# Swapping side chains in a minibinder for peptide deformylase

The target was peptide deformylase from *Alkaliphilus metalliredigens*.

Target sequence: MAIRLIRTDDDPVLRKKSRVVDKIDSRIHTLLDDMIETMYEADGVGLAAPQVGILKQVIVIDVGEGVIELINPEIIKETGSQCDVEGCLSLPGHSGEVERPAIVKVRGLNRQGKMVEIQGTELLARALCHEIDHLNGILFTDKIIKE

Starting binder sequence: SNAAAEYFRRLPEAFRREMLDVLGVSPEEVLNPSEEVSRQMLAAVRRRVAEAERTGNWSRAKRAILYAYNFVKRSNPEAHEQVKEHVRFLPF

A model of the two together, with the target as the first chain:
């Protein structure tokens, strides 16, 4: 396990689309392990692979209930609305209000390649949407309501 | 409140130690929570935030907010609403 450099601000990698993971192998397992440690070292609640310079569809989240790992995540249902402040490890010193679904259902693969479905509310719903946006080169600052 | 104690039990040991340290609570207080422990956690969050504002070091404040948020969410709705005001400091 190793800490990876978090890419920040106007780094072009943050705007690129991440590729689907076709094979879950030891390199993907190492990436997951490194991303989890990097997220914890930075006191974040989520991290997407482009934030560490890897353009693959891999995210990790821990909103204080244990780590969630998702490979090739897809939002399959959205319900309701919430509005709250977001910040991002890749945009230090920036914050703003962002509207997200109140409830999301996300489908993806775990590190063993098994399909999992995650339903999130509140902080988890926000984290899921935020990290999946990174995989599409979308930053929360694109979605700030008041600024 | 059994849900709040269970949240603590399910954390890895390193995180349990960190939670006790940053929130200034004992294992007994979290495993057998009273109404007072939620107020203690909120007060600890406020102290850590004030410290971070003074020093510029946010690491302990962010951890305190996260632990308090999840514990109090399961035990005390009024305290939970007040802890939620600090969630803005958690990076996604």
């Amino acid at each position: 396990m190793a800490i990876r450099l978090i890419r920040t601000d106007d780094d072009p990698v943050l705007r690129k689309k991440s590729r689907v993971v076709d094979k879950i192998d030891s390199r993907i397992h190492t990436l997951l392990d490194d991303m989890i440690e990097t997220m914890y070292e930075a006191d974040g609640v989520g991290l997407a692979a482009p934030q560490v310079g890897i353009l693959k569809q891999v995210i990790v989240i821990d909103v204080g209930e244990g780590v969630i790992e998702l490979i090739n995540p897809e939002i399959i249902k959205e319900t309701g609305s919430q509005c709250d402040v977001e910040g991002c490890l890749s945009l230090p010193g920036h914050s703003g209000e962002v509207e997200r679904p109140a409830i999301v259902k996300v489908r993806g693969l775990n590190r063993q390649g098994k399909m999992v479905e995650i339903q999130g509310t509140e902080l988890l719903a926000r984290a899921l949407c935020h990290e999946i946006d990174h995989l599409n080169g979308i930053l929360f600052t694109d979605k700030i309501i008041k600024e | 409140s059994n849900a709040a104690a269970e949240y603590f039990r399910r954390l890895p040991e390193a995180f349990r130690r960190e939670m006790l340290d940053v929130l200034g609570v004992s294992p007994e207080e979290v495993l057998n929570p009273s109404e007072e422990v939620s107020r203690q956690m909120l007060a600890a969050v406020r102290r850590r935030v004030a410290e971070a504002e003074r020093t510029g070091n946010w690491s302990r404040a962010k951890r305190a907010i996260l632990y308090a948020y999840n514990f109090v969410k399961r035990s005390n709705p009024e305290a939970h609403e007040q802890v939620k005001e600090h969630v803005r400091f958690l990076p996604f």

Every structure and binding outcome here was predicted by computer, and none was measured.

## Lysine 62 to tyrosine, phenylalanine 92 to valine

In the starting binder, Lys62 rested against target Asp43. The binder's last residue, Phe92, sat among target Val45, Glu86, Leu123, Arg126, Ala127 and His130, its backbone hydrogen-bonded to Gly87.

Swapping both was predicted to weaken binding. The binder shifted, Tyr62 reached target Val45, and Val92 lay against target Gly44 and Leu89. Valine was probably too small to fill the ring's pocket.

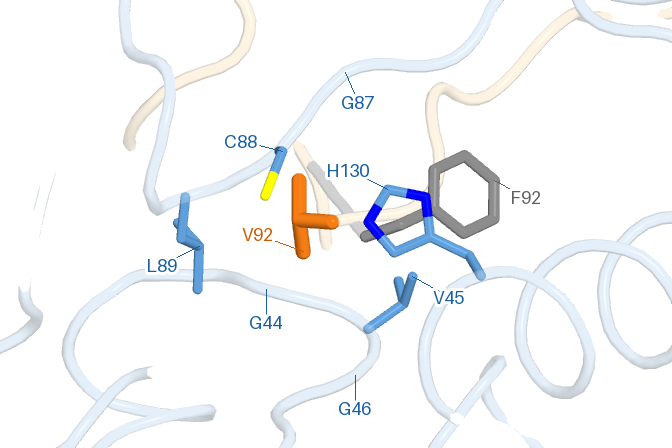
Phenylalanine 92 to valine, with the old side chain gray, the new one orange, and target residues including Gly44 and Leu89 blue. The close-ups each come from a single predicted structure, whose polar contacts are dashed; some don't hold up in repeat predictions, and the text doesn't count them.

## Serine 59 to glutamate, leucine 90 to glutamine

The start remained the incumbent, the best design so far. Its Ser59, in helix 5, hydrogen-bonded to target Asp43, while Leu90, in the tail, touched target Val45.

These swaps were computed to be highly unfavorable, and no reliable bound arrangement emerged. Glutamate may have repelled the aspartate, and glutamine may have spoiled a hydrophobic contact.

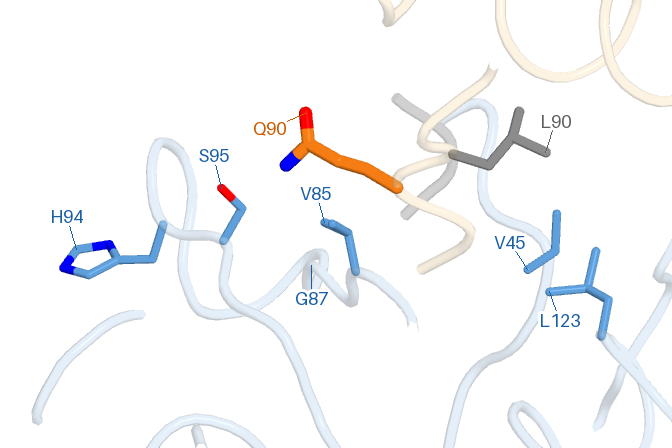
Leucine 90 to glutamine, with target Val45, Val85 and Leu123.

## Lysine 73 to histidine, arginine 74 to histidine

Farther along helix 5, binder Lys73 and Arg74 both formed salt bridges with target Glu65.

Replacing them was expected to hurt badly. His74 managed a hydrogen bond to that glutamate, but His73 had no stable partner. Histidine, shorter and mostly uncharged, was probably a poor substitute beside an acid.

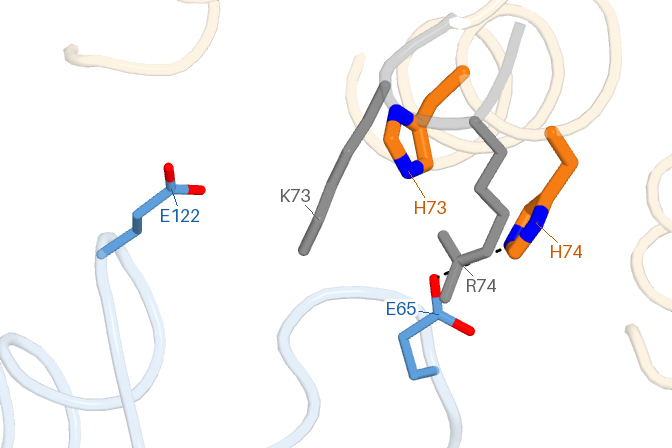
Lysine 73 and arginine 74 to histidine, with target Glu65 and Glu122.

## Lysine 62 to asparagine, lysine 73 to threonine, phenylalanine 92 to tyrosine

The two binder lysines met target Asp43 and Glu65, respectively, and Phe92 filled the pocket.

This combination was predicted to be strongly deleterious. Asn62 and Tyr92 kept the old contacts, whereas Thr73 lost the salt bridge. That loss was a plausible cause, though burying tyrosine's hydroxyl could also have been costly.

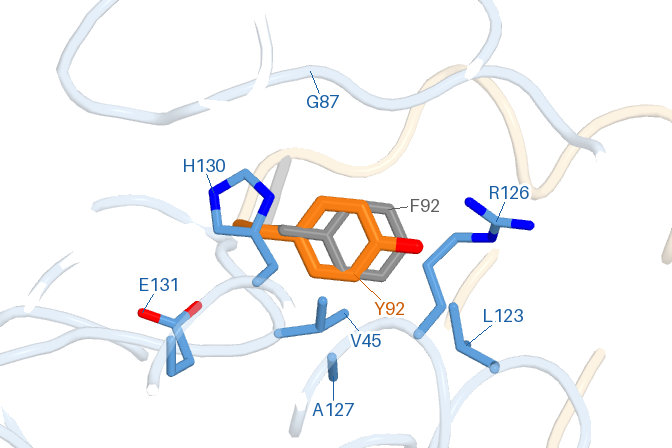
Phenylalanine 92 to tyrosine, with target Val45, His130 and Glu131.

## Tyrosine 7 to asparagine, serine 59 to arginine, phenylalanine 92 to glutamate

Binder Tyr7, in helix 1, hydrogen-bonded to the backbone of target Gly64. Ser59 engaged target Asp43, and Phe92 held the pocket.

The swaps were predicted to be very harmful, leaving no trustworthy placement of the binder. One likely problem was bringing a negative charge into a partly hydrophobic pocket near target Glu131.

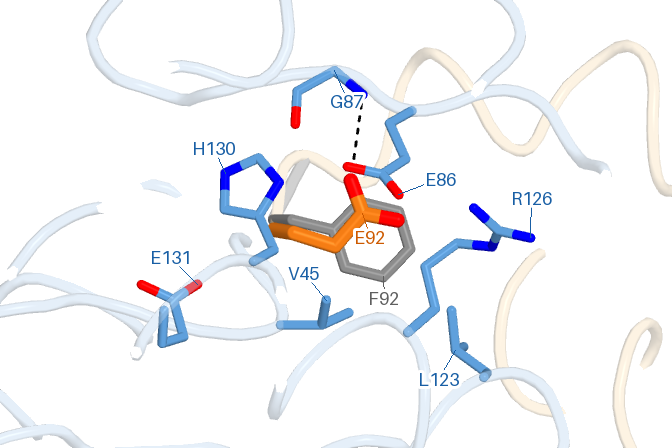
Phenylalanine 92 to glutamate, with target Leu123, His130 and Glu131.

## Tyrosine 7 to threonine, serine 59 to arginine, arginine 63 to asparagine

Binder Tyr7 lay on target Gly64, while Ser59 and Arg63 shared target Asp43, the arginine through a salt bridge.

This design was computed to be unfavorable. Thr7 and Asn63 made no lasting contacts, and Arg59 merely leaned on the aspartate. Moving the positive charge a helical turn apparently did not replace the bridge.

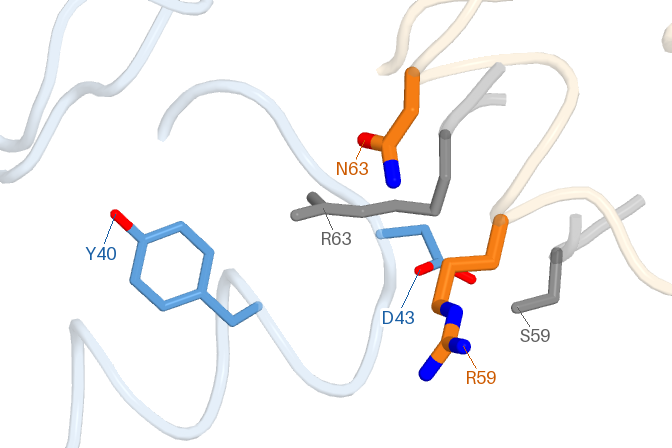
Serine 59 to arginine and arginine 63 to asparagine, with target Tyr40 and Asp43.

## Lysine 62 to arginine, proline 77 to glutamate, phenylalanine 89 to tyrosine

Binder Lys62 touched target Asp43, but Pro77 and Phe89, in helix 6, had no consistent target partners.

Together the swaps were predicted to be beneficial, and all three entered the new incumbent. Arg62 still touched the aspartate, and the other two stayed unengaged, so their contacts did not explain the gain.

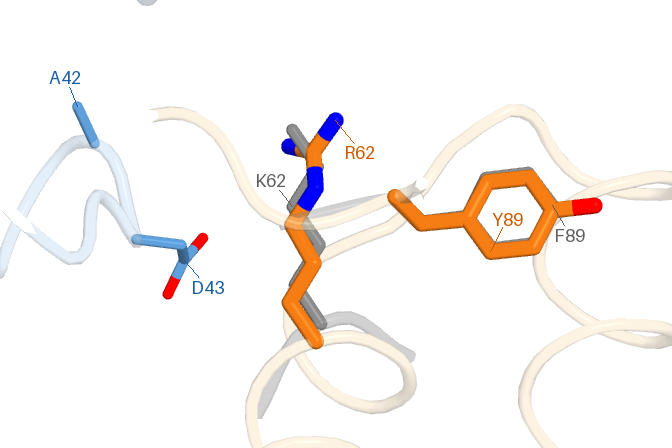
Lysine 62 to arginine and phenylalanine 89 to tyrosine, with target Ala42 and Asp43.

## Arginine 62 to histidine, phenylalanine 92 to glycine

In this incumbent, Arg62 lay against target Asp43, and Phe92 combined its pocket contacts with backbone hydrogen bonds to target Gly87 and Leu89.

The pair was predicted to weaken binding greatly. His62 kept its contact, but Gly92 only grazed its surroundings. The emptied pocket seemed the likelier cause.

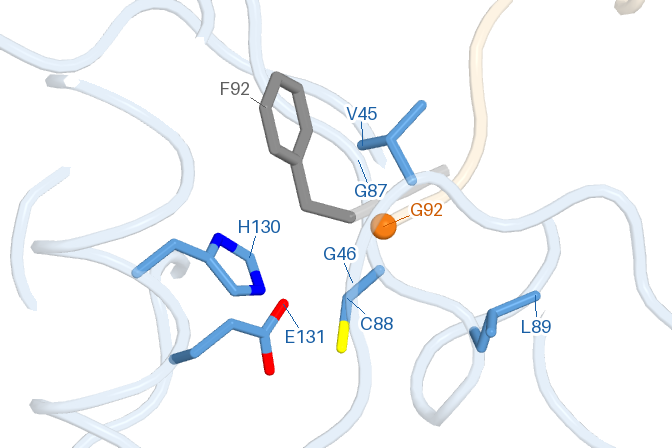
Phenylalanine 92 to glycine, with target Val45, Gly87 and His130.

## Phenylalanine 15 to tryptophan, arginine 62 to aspartate, phenylalanine 92 to histidine

Binder Phe15, in helix 2, rested on target Tyr40. Arg62 met target Asp43, and Phe92 occupied the pocket.

These swaps were expected to hurt severely, and they gave no dependable complex to inspect. Neighboring acids, a more polar pocket ring or tryptophan's bulk could each have contributed.

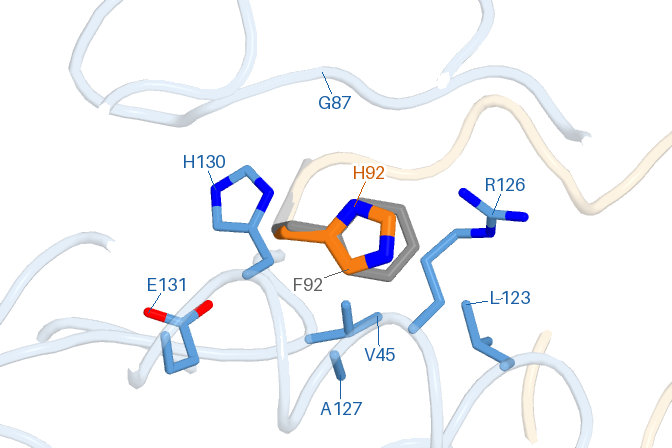
Phenylalanine 92 to histidine, with target Val45, Leu123 and His130.

## Histidine 80 to phenylalanine, proline 91 to glutamine

Binder His80, in helix 6, hydrogen-bonded to target Glu122. Pro91, in the tail, touched target Asp43, Gly44 and Leu89 and paired with the backbone of Val45.

The design was predicted to be neutral, so the incumbent stayed. Gln91 added a hydrogen bond to the backbone of target Cys88, while binder positions 80 and 69 lost theirs to target Glu122. Gain and loss may have cancelled.

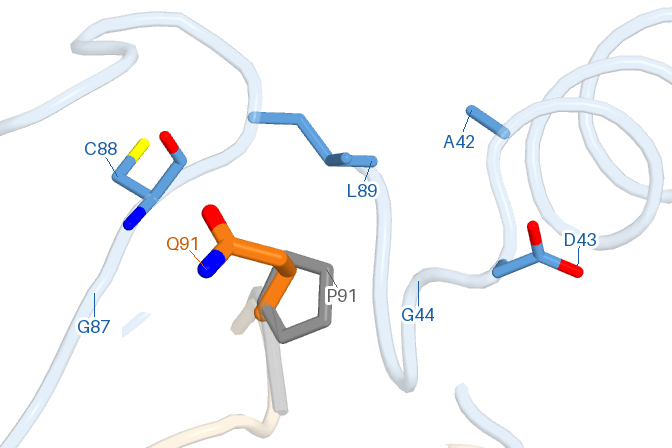
Proline 91 to glutamine, with target Gly44, Cys88 and Leu89.

## Glutamine 40 to arginine, valine 87 to glutamine, proline 91 to histidine

Binder Gln40, in helix 4, had no regular partner, and Val87, in helix 6, just brushed target Asp84. Pro91 bonded to the backbone of target Val45.

The swaps were predicted to be harmless but brought no advantage, and were dropped. Gln87 reached target Asp84 and Leu123, and His91 kept the backbone bond. Lost packing, including binder Leu90 against target Val45, perhaps offset the additions.

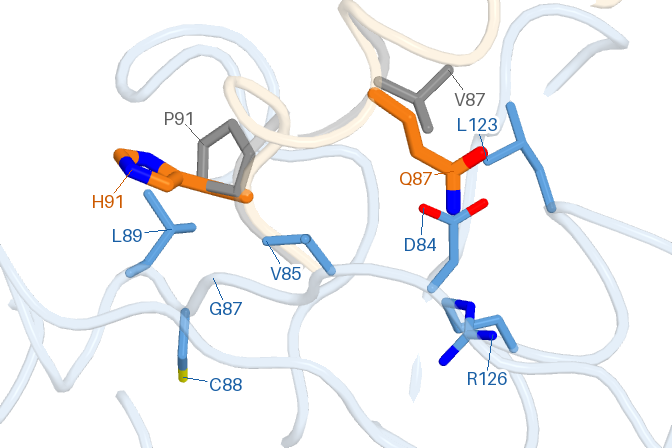
Proline 91 to histidine and valine 87 to glutamine, with target Asp84, Cys88 and Leu123.

## Arginine 62 to lysine, proline 91 to glutamine

Binder Arg62 and Pro91 both touched target Asp43, with the proline also against target Gly44 and Leu89.

This pair was predicted to strengthen binding, and the design became the incumbent. Lys62 made only glancing contact. Gln91 lay along target Gly87, Cys88 and Leu89, again bonding to the Cys88 backbone, and binder Lys84 gained a salt bridge with target Glu122. Glutamine's extra bond may have paid off with binder His80 intact, although neither swap was tested alone.

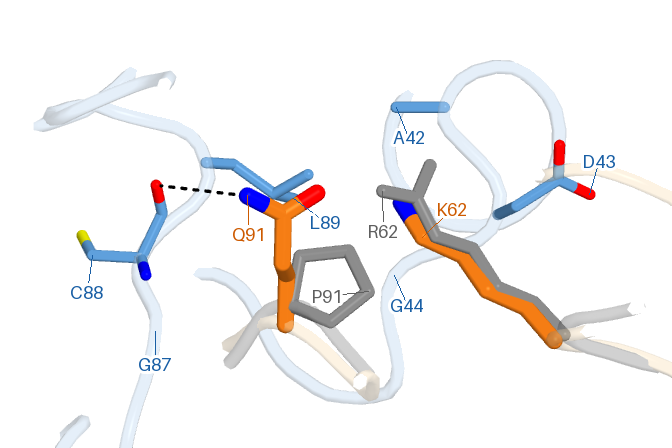
Proline 91 to glutamine and arginine 62 to lysine, with target Asp43, Cys88 and Leu89.

## Glutamine 91 to tyrosine, phenylalanine 92 to glutamine

Binder Gln91 and Phe92 together made hydrogen bonds to the target backbone at Val45, Gly87, Cys88 and Leu89.

Swapping them was predicted to be deleterious. The binder moved, Tyr91 settled on target Val85, Glu86 and Gly87, and Gln92 found no steady hold. A ring one position earlier apparently could not replace the one in the pocket.

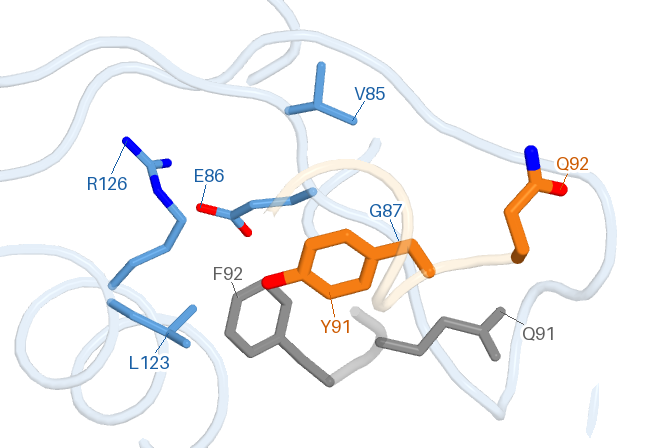
Glutamine 91 to tyrosine and phenylalanine 92 to glutamine, with target Val85, Glu86 and Gly87, the old binder overlaid on the new pose.

## Glutamate 77 to proline, valine 87 to leucine

Back in helix 6, binder Glu77 had no persistent contact, and Val87 scarcely reached target Asp84.

These swaps were expected to help, and both passed into the incumbent. The restored Pro77 stayed unengaged, while Leu87 packed against target Leu123. The longer hydrophobic side chain plausibly extended the packing beside the pocket, though proline could have acted indirectly.

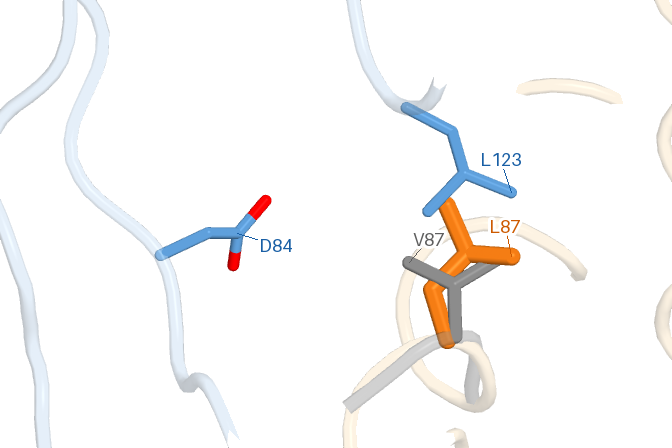
Valine 87 to leucine, with target Asp84 and Leu123.

## Asparagine 70 to tyrosine, glutamine 91 to phenylalanine

Binder Asn70, in helix 5, bonded to the backbone of target Val63 and nestled against Gly64 and Glu65. Gln91 bonded to target Cys88.

The design was computed to be very unfavorable. Phe91 lost the side-chain bond. Tyr70 kept its bond but now touched target Glu122 and Leu123, and the binder shifted, losing hydrogen bonds from its Tyr7 and Ser59. Position 70 may have lacked room for a ring.

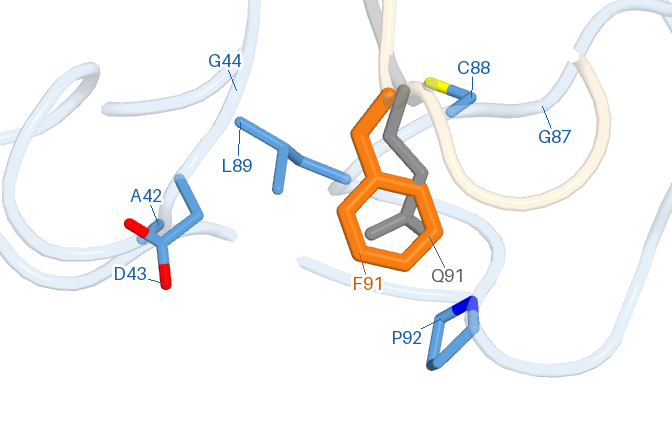
Glutamine 91 to phenylalanine, with target Gly87, Cys88 and Leu89.

## Glutamine 91 to serine, phenylalanine 92 to proline

Binder Gln91 reached the backbone of target Cys88, and Phe92 paired with target Gly87 and Leu89.

This pair was predicted to be harmful. All those bonds disappeared, though Pro92 still touched target Glu86, Ala127 and His130. Serine was probably too short, and proline offered neither a backbone NH nor an aromatic ring.

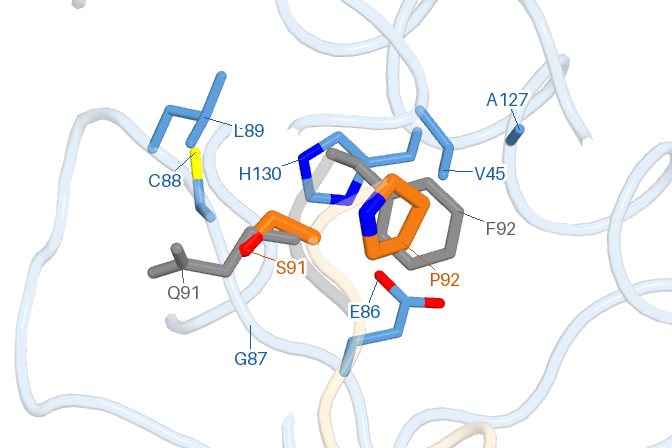
Glutamine 91 to serine and phenylalanine 92 to proline, with target Glu86, Cys88 and His130.

## Asparagine 70 to phenylalanine, leucine 87 to arginine

Binder Asn70 held the backbone of target Val63, and Leu87 lay against target Leu123.

The swaps were predicted to weaken binding sharply. Arg87 formed a salt bridge with target Asp84, but Phe70 lost the hydrogen bond and the binder was displaced. A second shift with a ring at position 70 again suggested crowding.

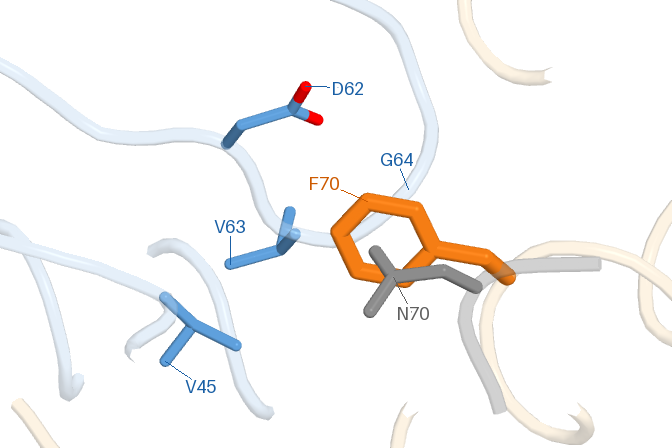
Asparagine 70 to phenylalanine, with target Val45, Val63 and Gly64, the old binder overlaid on the new pose.

## Histidine 80 to tyrosine, leucine 90 to phenylalanine, glutamine 91 to aspartate

Binder His80 bonded to target Glu122, Leu90 spanned target Val45 and Leu123, and Gln91 bonded to target Cys88.

These swaps were expected to hurt considerably. Tyr80 and Asp91 preserved the hydrogen bonds, but Phe90 and Leu87 both lost target Leu123, and binder Lys84 lost its salt bridge. Disturbed packing or aspartate's added charge may have been responsible.

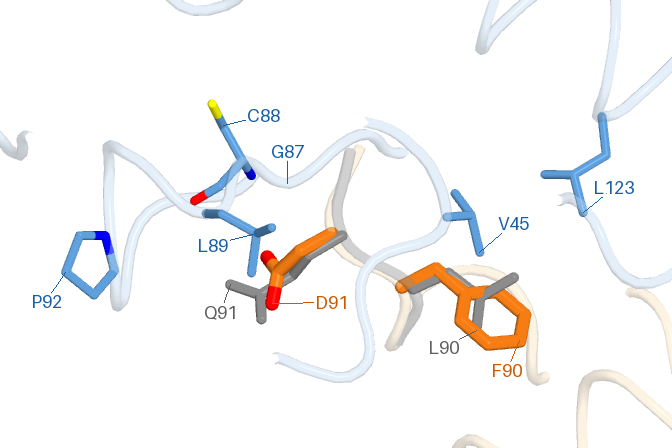
Leucine 90 to phenylalanine and glutamine 91 to aspartate, with target Val45, Cys88 and Leu123.

## Valine 87 to leucine, phenylalanine 89 to tyrosine, proline 91 to glutamine

The last incumbent was the best design overall, predicted to bind far better than the start. With positions 62 and 77 restored, it differed only by Leu87, Tyr89 and Gln91.

Final binder sequence: SNAAAEYFRRLPEAFRREMLDVLGVSPEEVLNPSEEVSRQMLAAVRRRVAEAERTGNWSRAKRAILYAYNFVKRSNPEAHEQVKEHLRYLQF

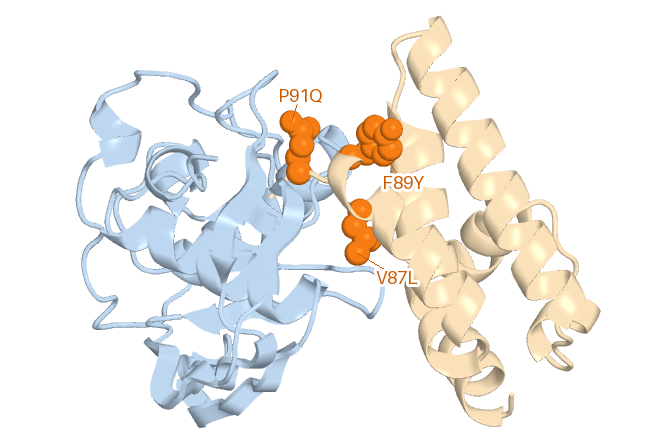
The final complex, with the target pale blue, the binder pale orange and side chains that differ from the start as orange spheres.

So what did this target want? Swaps always came in groups, so each preference was an inference. The predictions favored a binder tail with phenylalanine at 92 for the pocket, glutamine at 91 for the target backbone, and leucines at 87 and 90 against target Leu123.

They also favored partners for the target's acids: binder Ser59 and Arg63 for Asp43, binder Lys73 and Arg74 for Glu65, and binder Tyr69, His80 and Lys84 for Glu122. Binder Tyr7 and the compact Asn70 held the target backbone at Gly64 and Val63.

The predictions disfavored every design that replaced binder Phe92, put a ring at 70, removed the salt bridges from helix 5, or placed an acid at 59 or 62.